# Reshaping a nanobody against Helicobacter pylori phosphate acetyltransferase

The target, from *H. pylori* phosphate acetyltransferase: MGLEKKAKKQIKKVVLPESEDERILKAAHRLNAMGAVGLILLGDKEAINSKNLNLNLENVEIIDPSTSHYREEFANSLYELRKSKGLSEQEAEQLVLDKTYFATMLVHSGYAHAMVSGVNHS

The starting binder, a 118-residue nanobody: QVKLEESGGGLVQAGGSLRLSCAASGSTSRILDMGWFRQAPGKEREFVADIMGPGGLIYYADSVKGRFTIYRDNYKNTVYLQMNSLKPEDTAVYYCNATDLGTGRQYWGQGTQVTVSS

A model of the two together, with the target as the first chain:
């Protein structure tokens, strides 16, 4: 787990969904070294490790949306949020496999406090 | 604190066109799901169109598909609704809606009147 502040046990967690981007992995390394926040990377752990970037991602949680046990919960939550706008249950199940939607649902459900996104398309 | 301001409503003849604008101000680095609802007199507010935050997925109500187009200008933090082939049934107050997908919090504009005369 991470370090604790005595006031309380919640470590702020930040999700970084764009783990294919080396800039994101380098940012994760720098943030991990600071020790002030917990980090969640979305992606396949073996694919991330195979990039061999000599980065210290110790204590960084890596979640693959395609195999995560959160999938059902997040699909249901996304459906409830958007069913009035025409989203179907089947569409929600597919959308939560997308890293951006999965990260959004991590924040929505309280498992993360924030996400950092947007560098992969600049 | 996101604040929404609609514009572009007015009176138009059936078959005509209008473009609505909704400018978002406040913290604009947030992931916002932005769109439009409308409410005719005596009716419940109904969904019209929506464009999601990053990724830009777009949804339309069946009653407006093919006639209305939603799009966003990221530099202006503004979402637009182009309304073509307007019908008297489209007469309503149109409300901009934004949803912070991370918190589920919703924001609403004050509304802009669209009146389509036959």
């Amino acid at each position: 787990m991470g370090l604790e502040k005595k006031a309380k046990k919640q470590i702020k967690k930040v999700v970084l969904p764009e783990s294919e981007d080396e800039r994101i992995l380098k940012a994760a390394h720098r943030l991990n070294a600071m020790g002030a926040v917990g980090l969640i990377l979305l992606g396949d752990k073996e694919a991330i490790n195979s990039k061999n970037l000599n980065l210290n991602l110790e204590n960084v949680e890596i979640i693959d949306p395609s195999t995560s046990h959160y999938r059902e919960e997040f699909a249901n939550s996304l459906y409830e949020l958007r069913k009035s706008k025409g989203l179907s249950e089947q569409e929600a199940e597919q959308l939560v496999l997308d890293k951006t939607y999965f990260a959004t649902m991590l924040v929505h459900s309280g498992y993360a406090h924030a996400m950092v996104s947007g560098v992969n398309h600049s | 604190q996101v604040k929404l301001e609609e514009s572009g409503g007015g009176l138009v003849q059936a078959g005509g066109s209008l473009r609505l604008s909704c400018a978002a101000s406040g913290s604009t680095s947030r992931i916002l799901d932005m769109g439009w609802f409308r409410q005719a007199p005596g009716k419940e507010r109904e969904f019209v169109a929506d464009i999601m935050g990053p990724g830009g997925l777009i949804y339309y109500a069946d009653s407006v598909k093919g006639r209305f187009t939603i799009y966003r200008d990221n530099y202006k933090n503004t979402v637009y609704l182009q309304m073509n082939s307007l019908k008297p049934e489209d007469t309503a107050v149109y409300y901009c809606n934004a949803t912070d997908l991370g918190t589920g919090r919703q924001y609403w504009g004050q509304g802009t009147q669209v009146t389509v005369s036959s």

The site combines helical target residues, including Arg82, Leu95, Tyr101 and His108, with a loop from Ser84 to Leu87. At the outset, the binder's Asp33 and Asp50 face the target's positively charged Arg82, while Asp50 and the framework residues Phe37 and Phe47 meet its Lys85. Numbering runs sequentially along each chain, without an antibody scheme.

All structures and binding outcomes here are predictions, with no experiment behind them. Each candidate is built on, and compared with, the working design, meaning the best one so far.

## Aspartate 33 to tyrosine, methionine 52 to arginine

In which direction does this pair push predicted binding? Downward, and the candidate has no reliable pose.

The binder's Asp33, in CDR1, forms a salt bridge with target Arg82, and Met52, in CDR2, rests against target Arg82 and Tyr101. Removing a negative charge and adding a positive one beside an arginine is plausibly unfavorable.

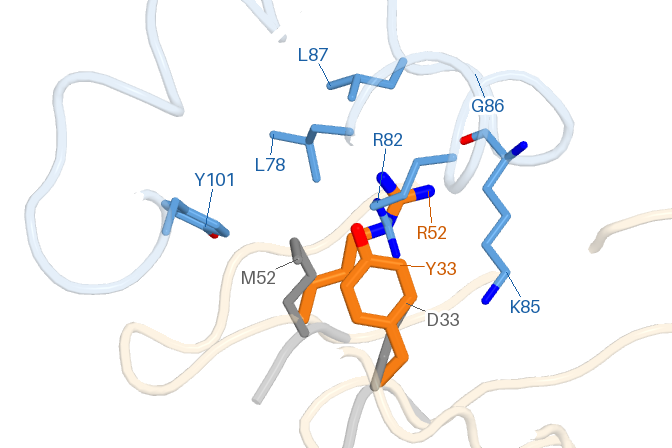
Asp33 to Tyr and Met52 to Arg, overlaid on the earlier pose near target Arg82 and Tyr101, with old side chains gray, new ones orange and target residues blue. Only one of the repeated predictions is pictured each time, with dashes for its possible hydrogen bonds; the discussion ignores those that don't recur across predictions.

## Glycine 102 to phenylalanine

Does this CDR3 substitution improve or worsen predicted binding? It improves it greatly, and the candidate becomes the working design.

Glycine offers only a backbone hydrogen bond to target His108. Phenylalanine keeps a bond to that residue and lays its ring against target Thr104, Val107 and Met115. Covering this largely nonpolar patch probably explains the gain.

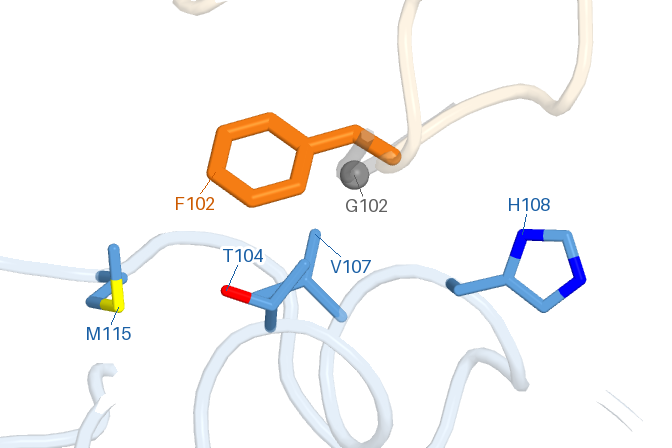
Gly102 to Phe beside target Thr104, Val107, His108 and Met115.

## Aspartate 50 to glutamate, proline 54 to leucine, tyrosine 59 to glutamate

Is this CDR2 trio likely to strengthen binding? No, it probably weakens it severely, and no dependable pose emerges.

In the working design, Asp50 pairs with target Arg82 and Lys85, Pro54 contacts target Tyr101, and Tyr59 leans on target Leu87. Losing proline's rigidity or putting a charge beside leucine could each hurt.

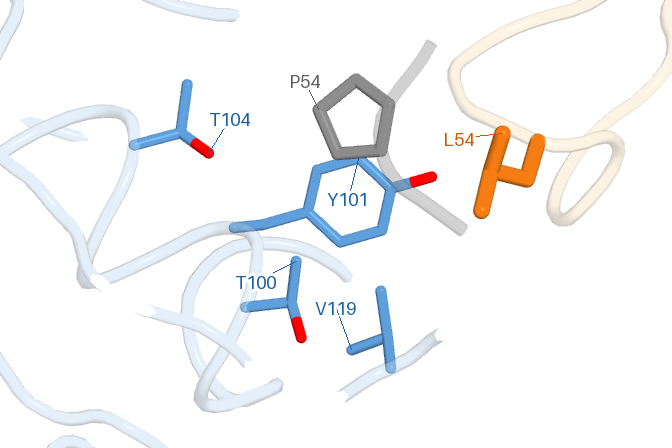
Pro54 to Leu, overlaid on the earlier pose near target Thr100, Tyr101 and Thr104.

## Proline 54 to leucine, glycine 56 to glutamate, leucine 101 to isoleucine

Might this candidate be expected to bind more poorly? Yes, much more poorly, with its placement left uncertain.

The binder's Leu101, in CDR3, fits against target Leu81, Arg82 and Thr104, and isoleucine, branching closer to the backbone, may fit less well. The two CDR2 changes, both near target Tyr101, could equally be responsible.

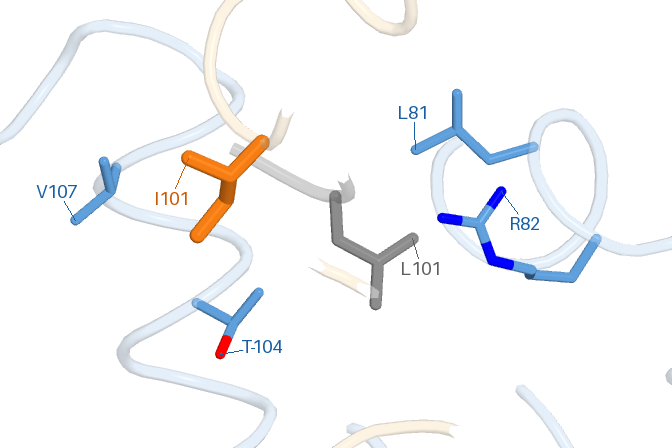
Leu101 to Ile near target Leu81, Arg82, Thr104 and Val107.

## Leucine 57 to glutamine, asparagine 97 to leucine, glycine 104 to asparagine

Is the binder improved by these substitutions? It appears not; predicted binding falls sharply and the pose is unresolved.

CDR2's Leu57 has a nonpolar contact with target Leu95, while CDR3's Asn97 hydrogen-bonds to target Lys85, which a leucine side chain cannot do. Asparagine also adds bulk where Gly104 grazes target Leu81 and His108.

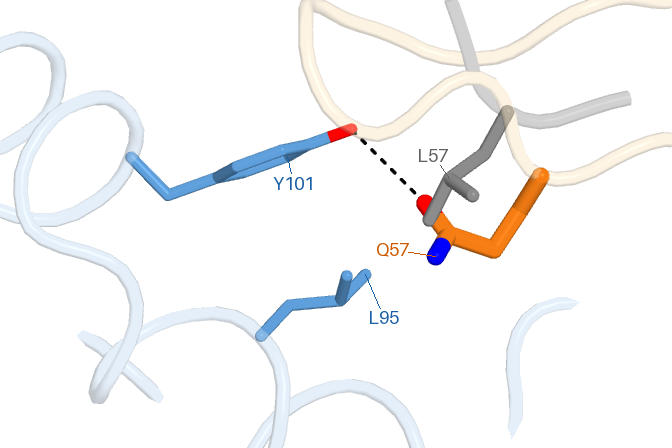
Leu57 to Gln near target Leu95 and Tyr101.

## Proline 54 to glutamate, glycine 55 to serine, tyrosine 59 to valine

Which better describes this candidate, a stronger or a weaker predicted binder? A weaker one.

The pose shifts, and the new Glu54 and Ser55 hydrogen-bond to target Asp98. But Val59 only skims the target loop where tyrosine met Leu87, the binder's Asp50 loses its bridge to Arg82, and its Asn97 lets go of Lys85. The new bonds apparently do not repay these losses.

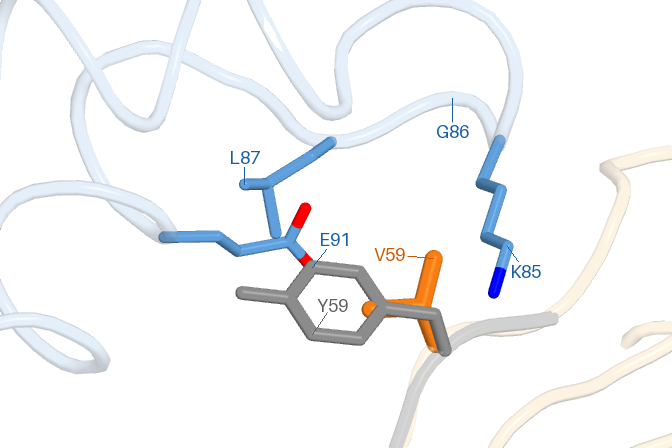
Tyr59 to Val, with the old binder overlaid on the new pose, near target Lys85, Gly86, Leu87 and Glu91.

## Leucine 57 to alanine, phenylalanine 102 to leucine

Which way do these two smaller side chains move predicted binding? Downward.

Ala57 no longer reaches target Leu95. Leu102 keeps target Thr104 and Val107 but loses Met115, and the neighboring Leu101 comes off Thr104. Thinner nonpolar packing in both loops is a likely cause.

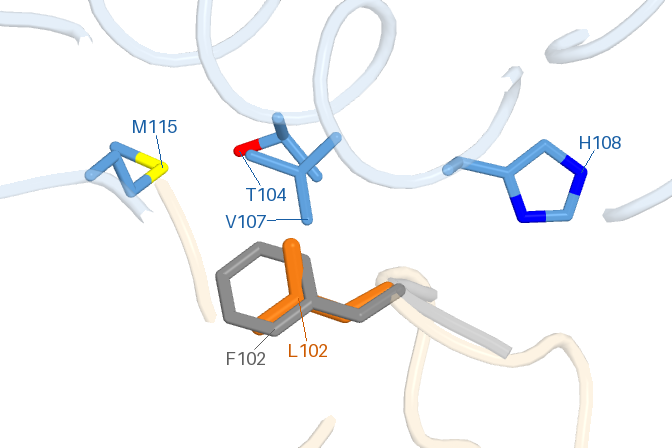
Phe102 to Leu beside target Thr104, Val107, His108 and Met115.

## Aspartate 50 to serine, glycine 56 to histidine

Do these CDR2 substitutions improve or worsen modelled binding? They improve it, and both enter the working design.

Ser50 gives up the salt bridges to target Arg82 and Lys85 and hydrogen-bonds to the backbone of Lys85 instead. His56 finds no lasting partner. Elsewhere, the binder's Tyr59 gains a hydrogen bond to target Glu91, and its Met52 trades Tyr101 for Lys85. A small polar group may let the loop settle better, though neither substitution is tested alone.

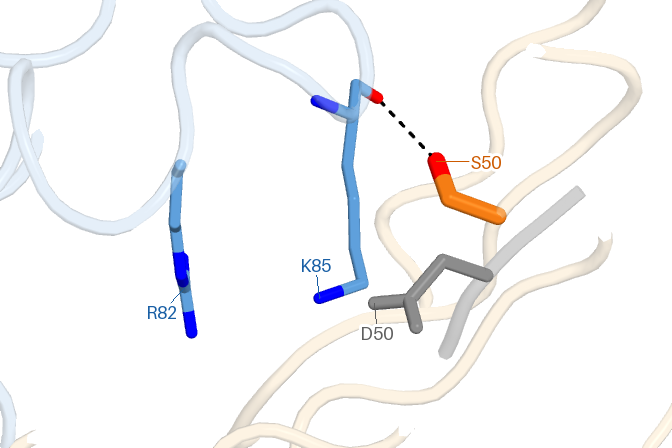
Asp50 to Ser beside target Arg82 and Lys85.

## Glycine 35 to isoleucine, leucine 57 to phenylalanine, asparagine 97 to glutamine

Are these substitutions likely to strengthen binding? No, a large loss is predicted, without a trustworthy pose.

All three enlarge a side chain. CDR1's Gly35 lies just beside target Lys85, which the binder's Asn97 holds by a hydrogen bond, so crowding around that lysine is one possibility. A ring at position 57 might also sit poorly on target Leu95.

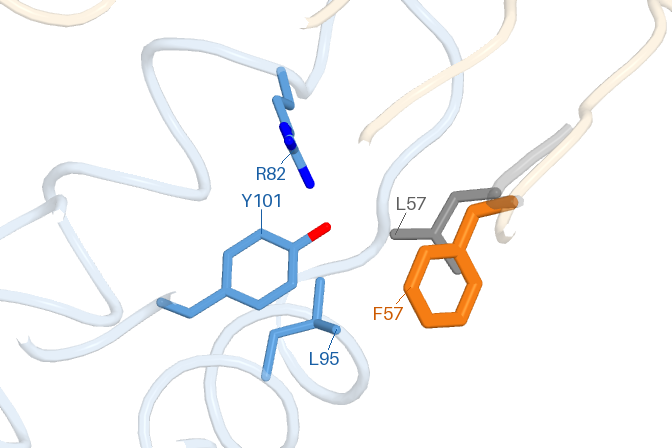
Leu57 to Phe, overlaid on the earlier pose near target Arg82, Leu95 and Tyr101.

## Leucine 57 to lysine

Should we expect lysine here to bind more poorly? Yes, poorer binding is expected.

Leucine sits against target Leu95, whereas lysine hardly reaches it. In this pose, the flexible, charged side chain seems to surrender a nonpolar contact without replacing it.

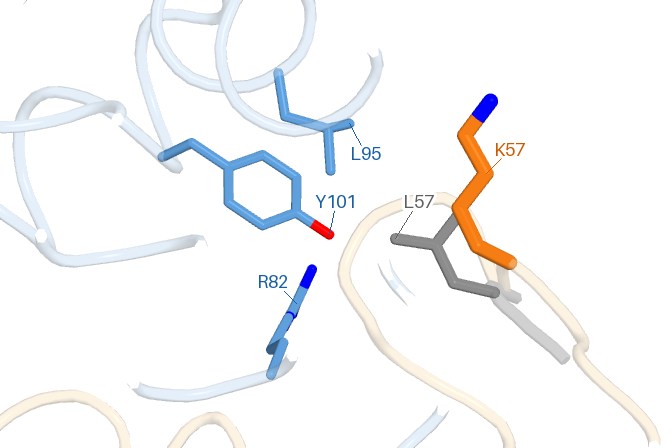
Leu57 to Lys near target Arg82, Leu95 and Tyr101.

## Tyrosine 59 to methionine

Is the binder improved by methionine at this CDR2 position? It appears not; predicted binding worsens greatly.

Tyrosine covers target Gly86, Leu87 and Glu91 and hydrogen-bonds to the glutamate. Methionine keeps only Gly86. The binder's Pro54 and Leu57 also lose their packing on target Tyr101 and Leu95, suggesting that the tyrosine helps seat the whole loop.

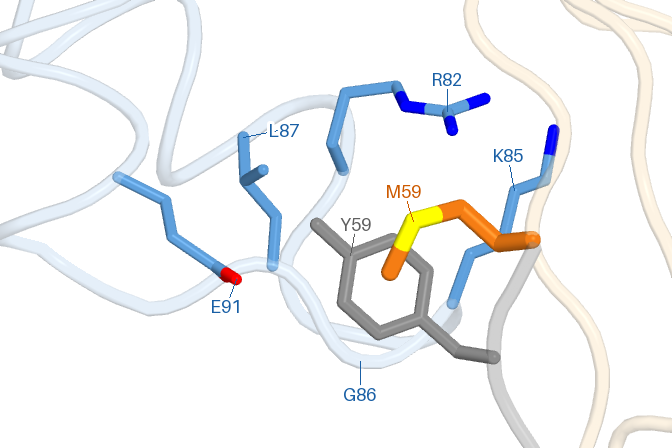
Tyr59 to Met beside target Gly86, Leu87 and Glu91.

## Aspartate 100 to arginine

Does this CDR3 charge reversal make a stronger or a weaker binder? A weaker one, by prediction.

Neither side chain has a stable target contact, yet the pose shifts. The binder's Ser50 and Met52 leave target Lys85, while its Asp33 gains a salt bridge there and Ser50 turns to Arg82. The effect looks indirect, and the contacts do not reveal its cause.

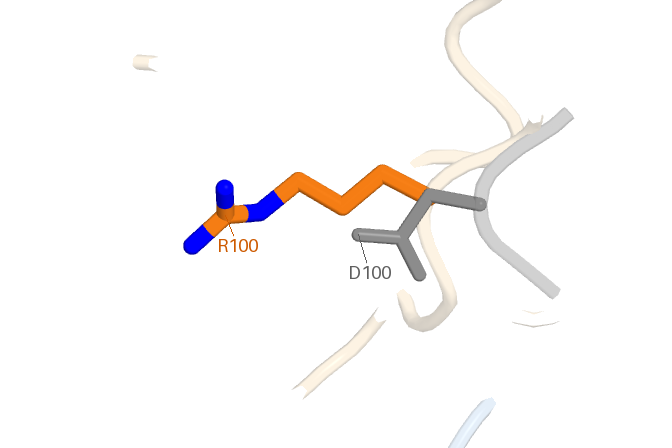
Asp100 to Arg, with no target residue close enough to draw.

## Tyrosine 59 to arginine, asparagine 97 to arginine, phenylalanine 102 to tyrosine

In which direction do these substitutions push predicted binding? Steeply downward, leaving no credible pose.

The candidate removes Tyr59's ring from the target loop and puts a positive charge where Asn97 bonds to target Lys85, inviting repulsion. It also adds a hydroxyl to the ring lying on target Val107 and Met115. Their separate costs are unknown.

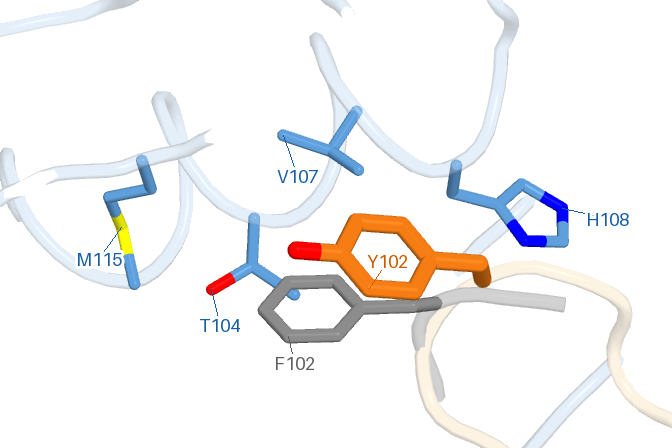
Phe102 to Tyr, overlaid on the earlier pose near target Thr104, Val107 and Met115.

## Leucine 101 to tryptophan, phenylalanine 102 to leucine

Does this CDR3 pair improve or worsen predicted binding? It worsens it substantially.

Trp101 keeps target Thr104 and the backbone bond to His108, but exchanges Leu81 for Val107. Leu102 loses target Thr104 and Met115. The binder's Ser50 and Asn97 also stop packing against target Lys85, so moving the bulk along CDR3 may disturb the wider fit.

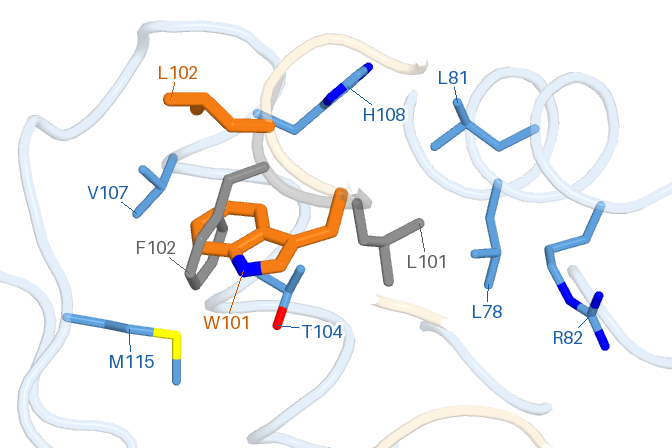
Leu101 to Trp and Phe102 to Leu near target Leu81, Thr104, Val107 and Met115.

## Aspartate 33 to tryptophan, methionine 52 to arginine, glycine 53 to leucine

Is this combination likely to strengthen binding? No, it probably weakens it greatly, and the binder cannot be placed with confidence.

All three positions lie near target Arg82. As in the first candidate, Asp33's salt bridge is removed and a positive charge replaces Met52, so the same mismatch may be at work, now with extra bulk.

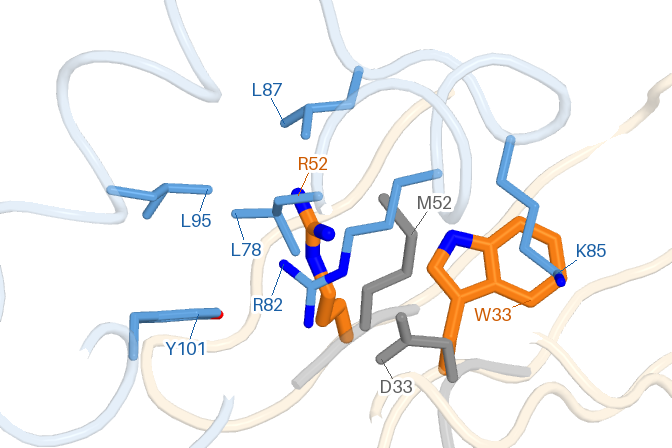
Asp33 to Trp and Met52 to Arg, overlaid on the earlier pose near target Arg82, Lys85 and Tyr101.

## Glycine 53 to isoleucine, leucine 57 to lysine, phenylalanine 102 to glycine

Might this candidate be expected to bind more poorly? No, it should bind better, and it becomes the working design with all three substitutions.

The pose shifts. Lys57 now lies against target Leu95 and Tyr101, Ile53 has no persistent contact, and Gly102 merely brushes target His108. The binder's Leu32 gains target Leu81, Asp33 adds a salt bridge to Lys85, and Ser50 switches from Lys85 to Arg82.

On their own, lysine 57 was unfavorable and phenylalanine 102 strongly favorable, so their value seems to depend on the surrounding sequence and pose. No single substitution can claim this gain.

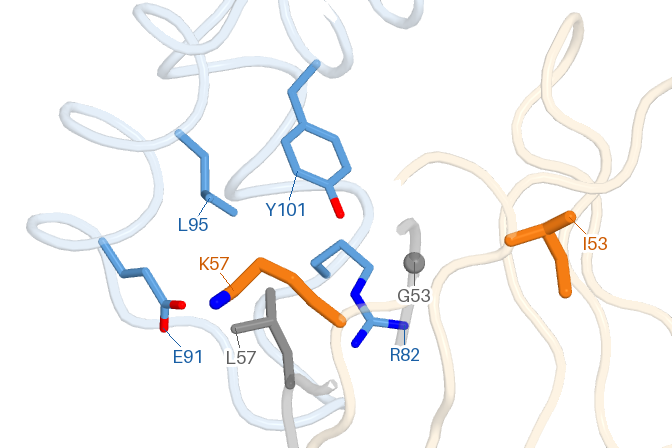
Leu57 to Lys and Gly53 to Ile near target Arg82, Glu91, Leu95 and Tyr101.

## Lysine 57 to leucine, aspartate 100 to arginine

Is the binder improved by this pair? It appears not; predicted binding is about the same, so the working design stands.

Leucine meets target Leu95 and Tyr101 just as lysine does, suggesting that hydrocarbon contact matters more here than charge. The binder's position 100 still has no steady partner. Opposing effects could also be cancelling.

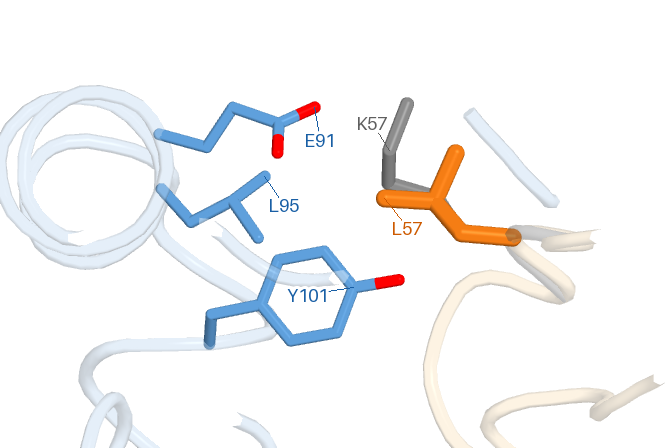
Lys57 to Leu beside target Glu91, Leu95 and Tyr101.

## Glycine 104 to isoleucine

Is this CDR3 variant a stronger or a weaker predicted binder? A much weaker one.

Glycine only grazes target Leu81 and His108, while isoleucine packs against Leu81. That added contact does not explain the loss. The loop may need glycine's small size or backbone freedom.

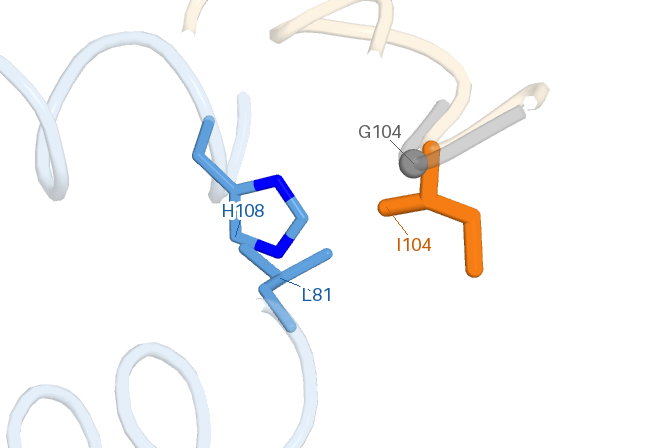
Gly104 to Ile near target Leu81 and His108.

## Aspartate 33 to histidine, glycine 102 to alanine

Which way does this pair push predicted binding? Far downward, with no convincing pose.

The binder's Asp33 now bridges both target Arg82 and Lys85, and histidine cannot supply its negative charge. That is the likelier culprit, though the methyl group added near target His108 may contribute.

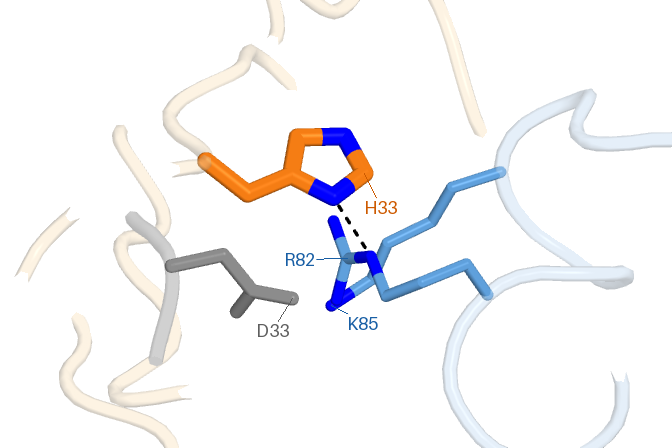
Asp33 to His beside target Arg82 and Lys85.

## The best design and what this target wants

The best design overall is: QVKLEESGGGLVQAGGSLRLSCAASGSTSRILDMGWFRQAPGKEREFVASIMIPGHKIYYADSVKGRFTIYRDNYKNTVYLQMNSLKPEDTAVYYCNATDLGTGRQYWGQGTQVTVSS

It differs from the start by aspartate 50 to serine, glycine 53 to isoleucine, glycine 56 to histidine and leucine 57 to lysine, all in CDR2. It is predicted to bind far better, with a confidently modelled interface.

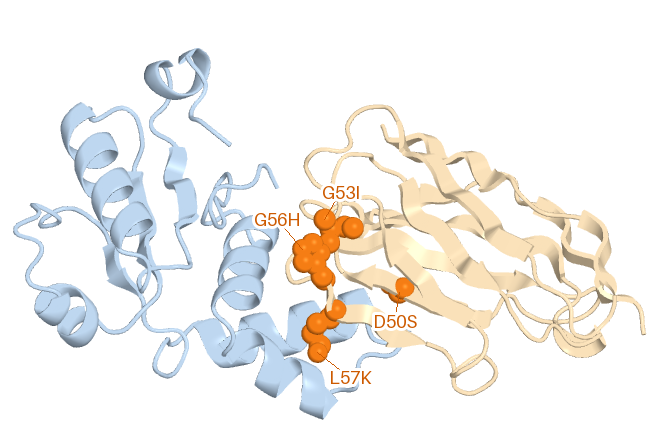
The final complex, with the target pale blue, the binder pale orange and side chains that differ from the start as orange spheres.

The predictions favor a binder organized around target Arg82 and Lys85. The binder's Asp33 supplies negative charge to both, and Ser50 and Met52 engage Arg82. Its Asn97, Thr99 and Gln106 hydrogen-bond to Lys85, while Phe37 and Phe47 pack against that lysine. Every candidate replacing Asp33, Met52 or Asn97 fares worse, although always with other substitutions present.

Around this center, they favor tyrosine at binder position 59, with a ring for the target loop and a hydroxyl for Glu91, and a side chain at 57 that reaches target Leu95, either leucine or lysine depending on the pose. Pro54 against target Tyr101, Leu101 against the helix bearing Thr104 and His108, and glycine at binder position 104 are worth keeping. Phenylalanine at 102 helps in the earlier pose, but the best design does without it.

The changes to avoid, on these predictions, are added positive charge or crowding near target Arg82 and Lys85, loss of the binder's Tyr59, and bulk at its position 104.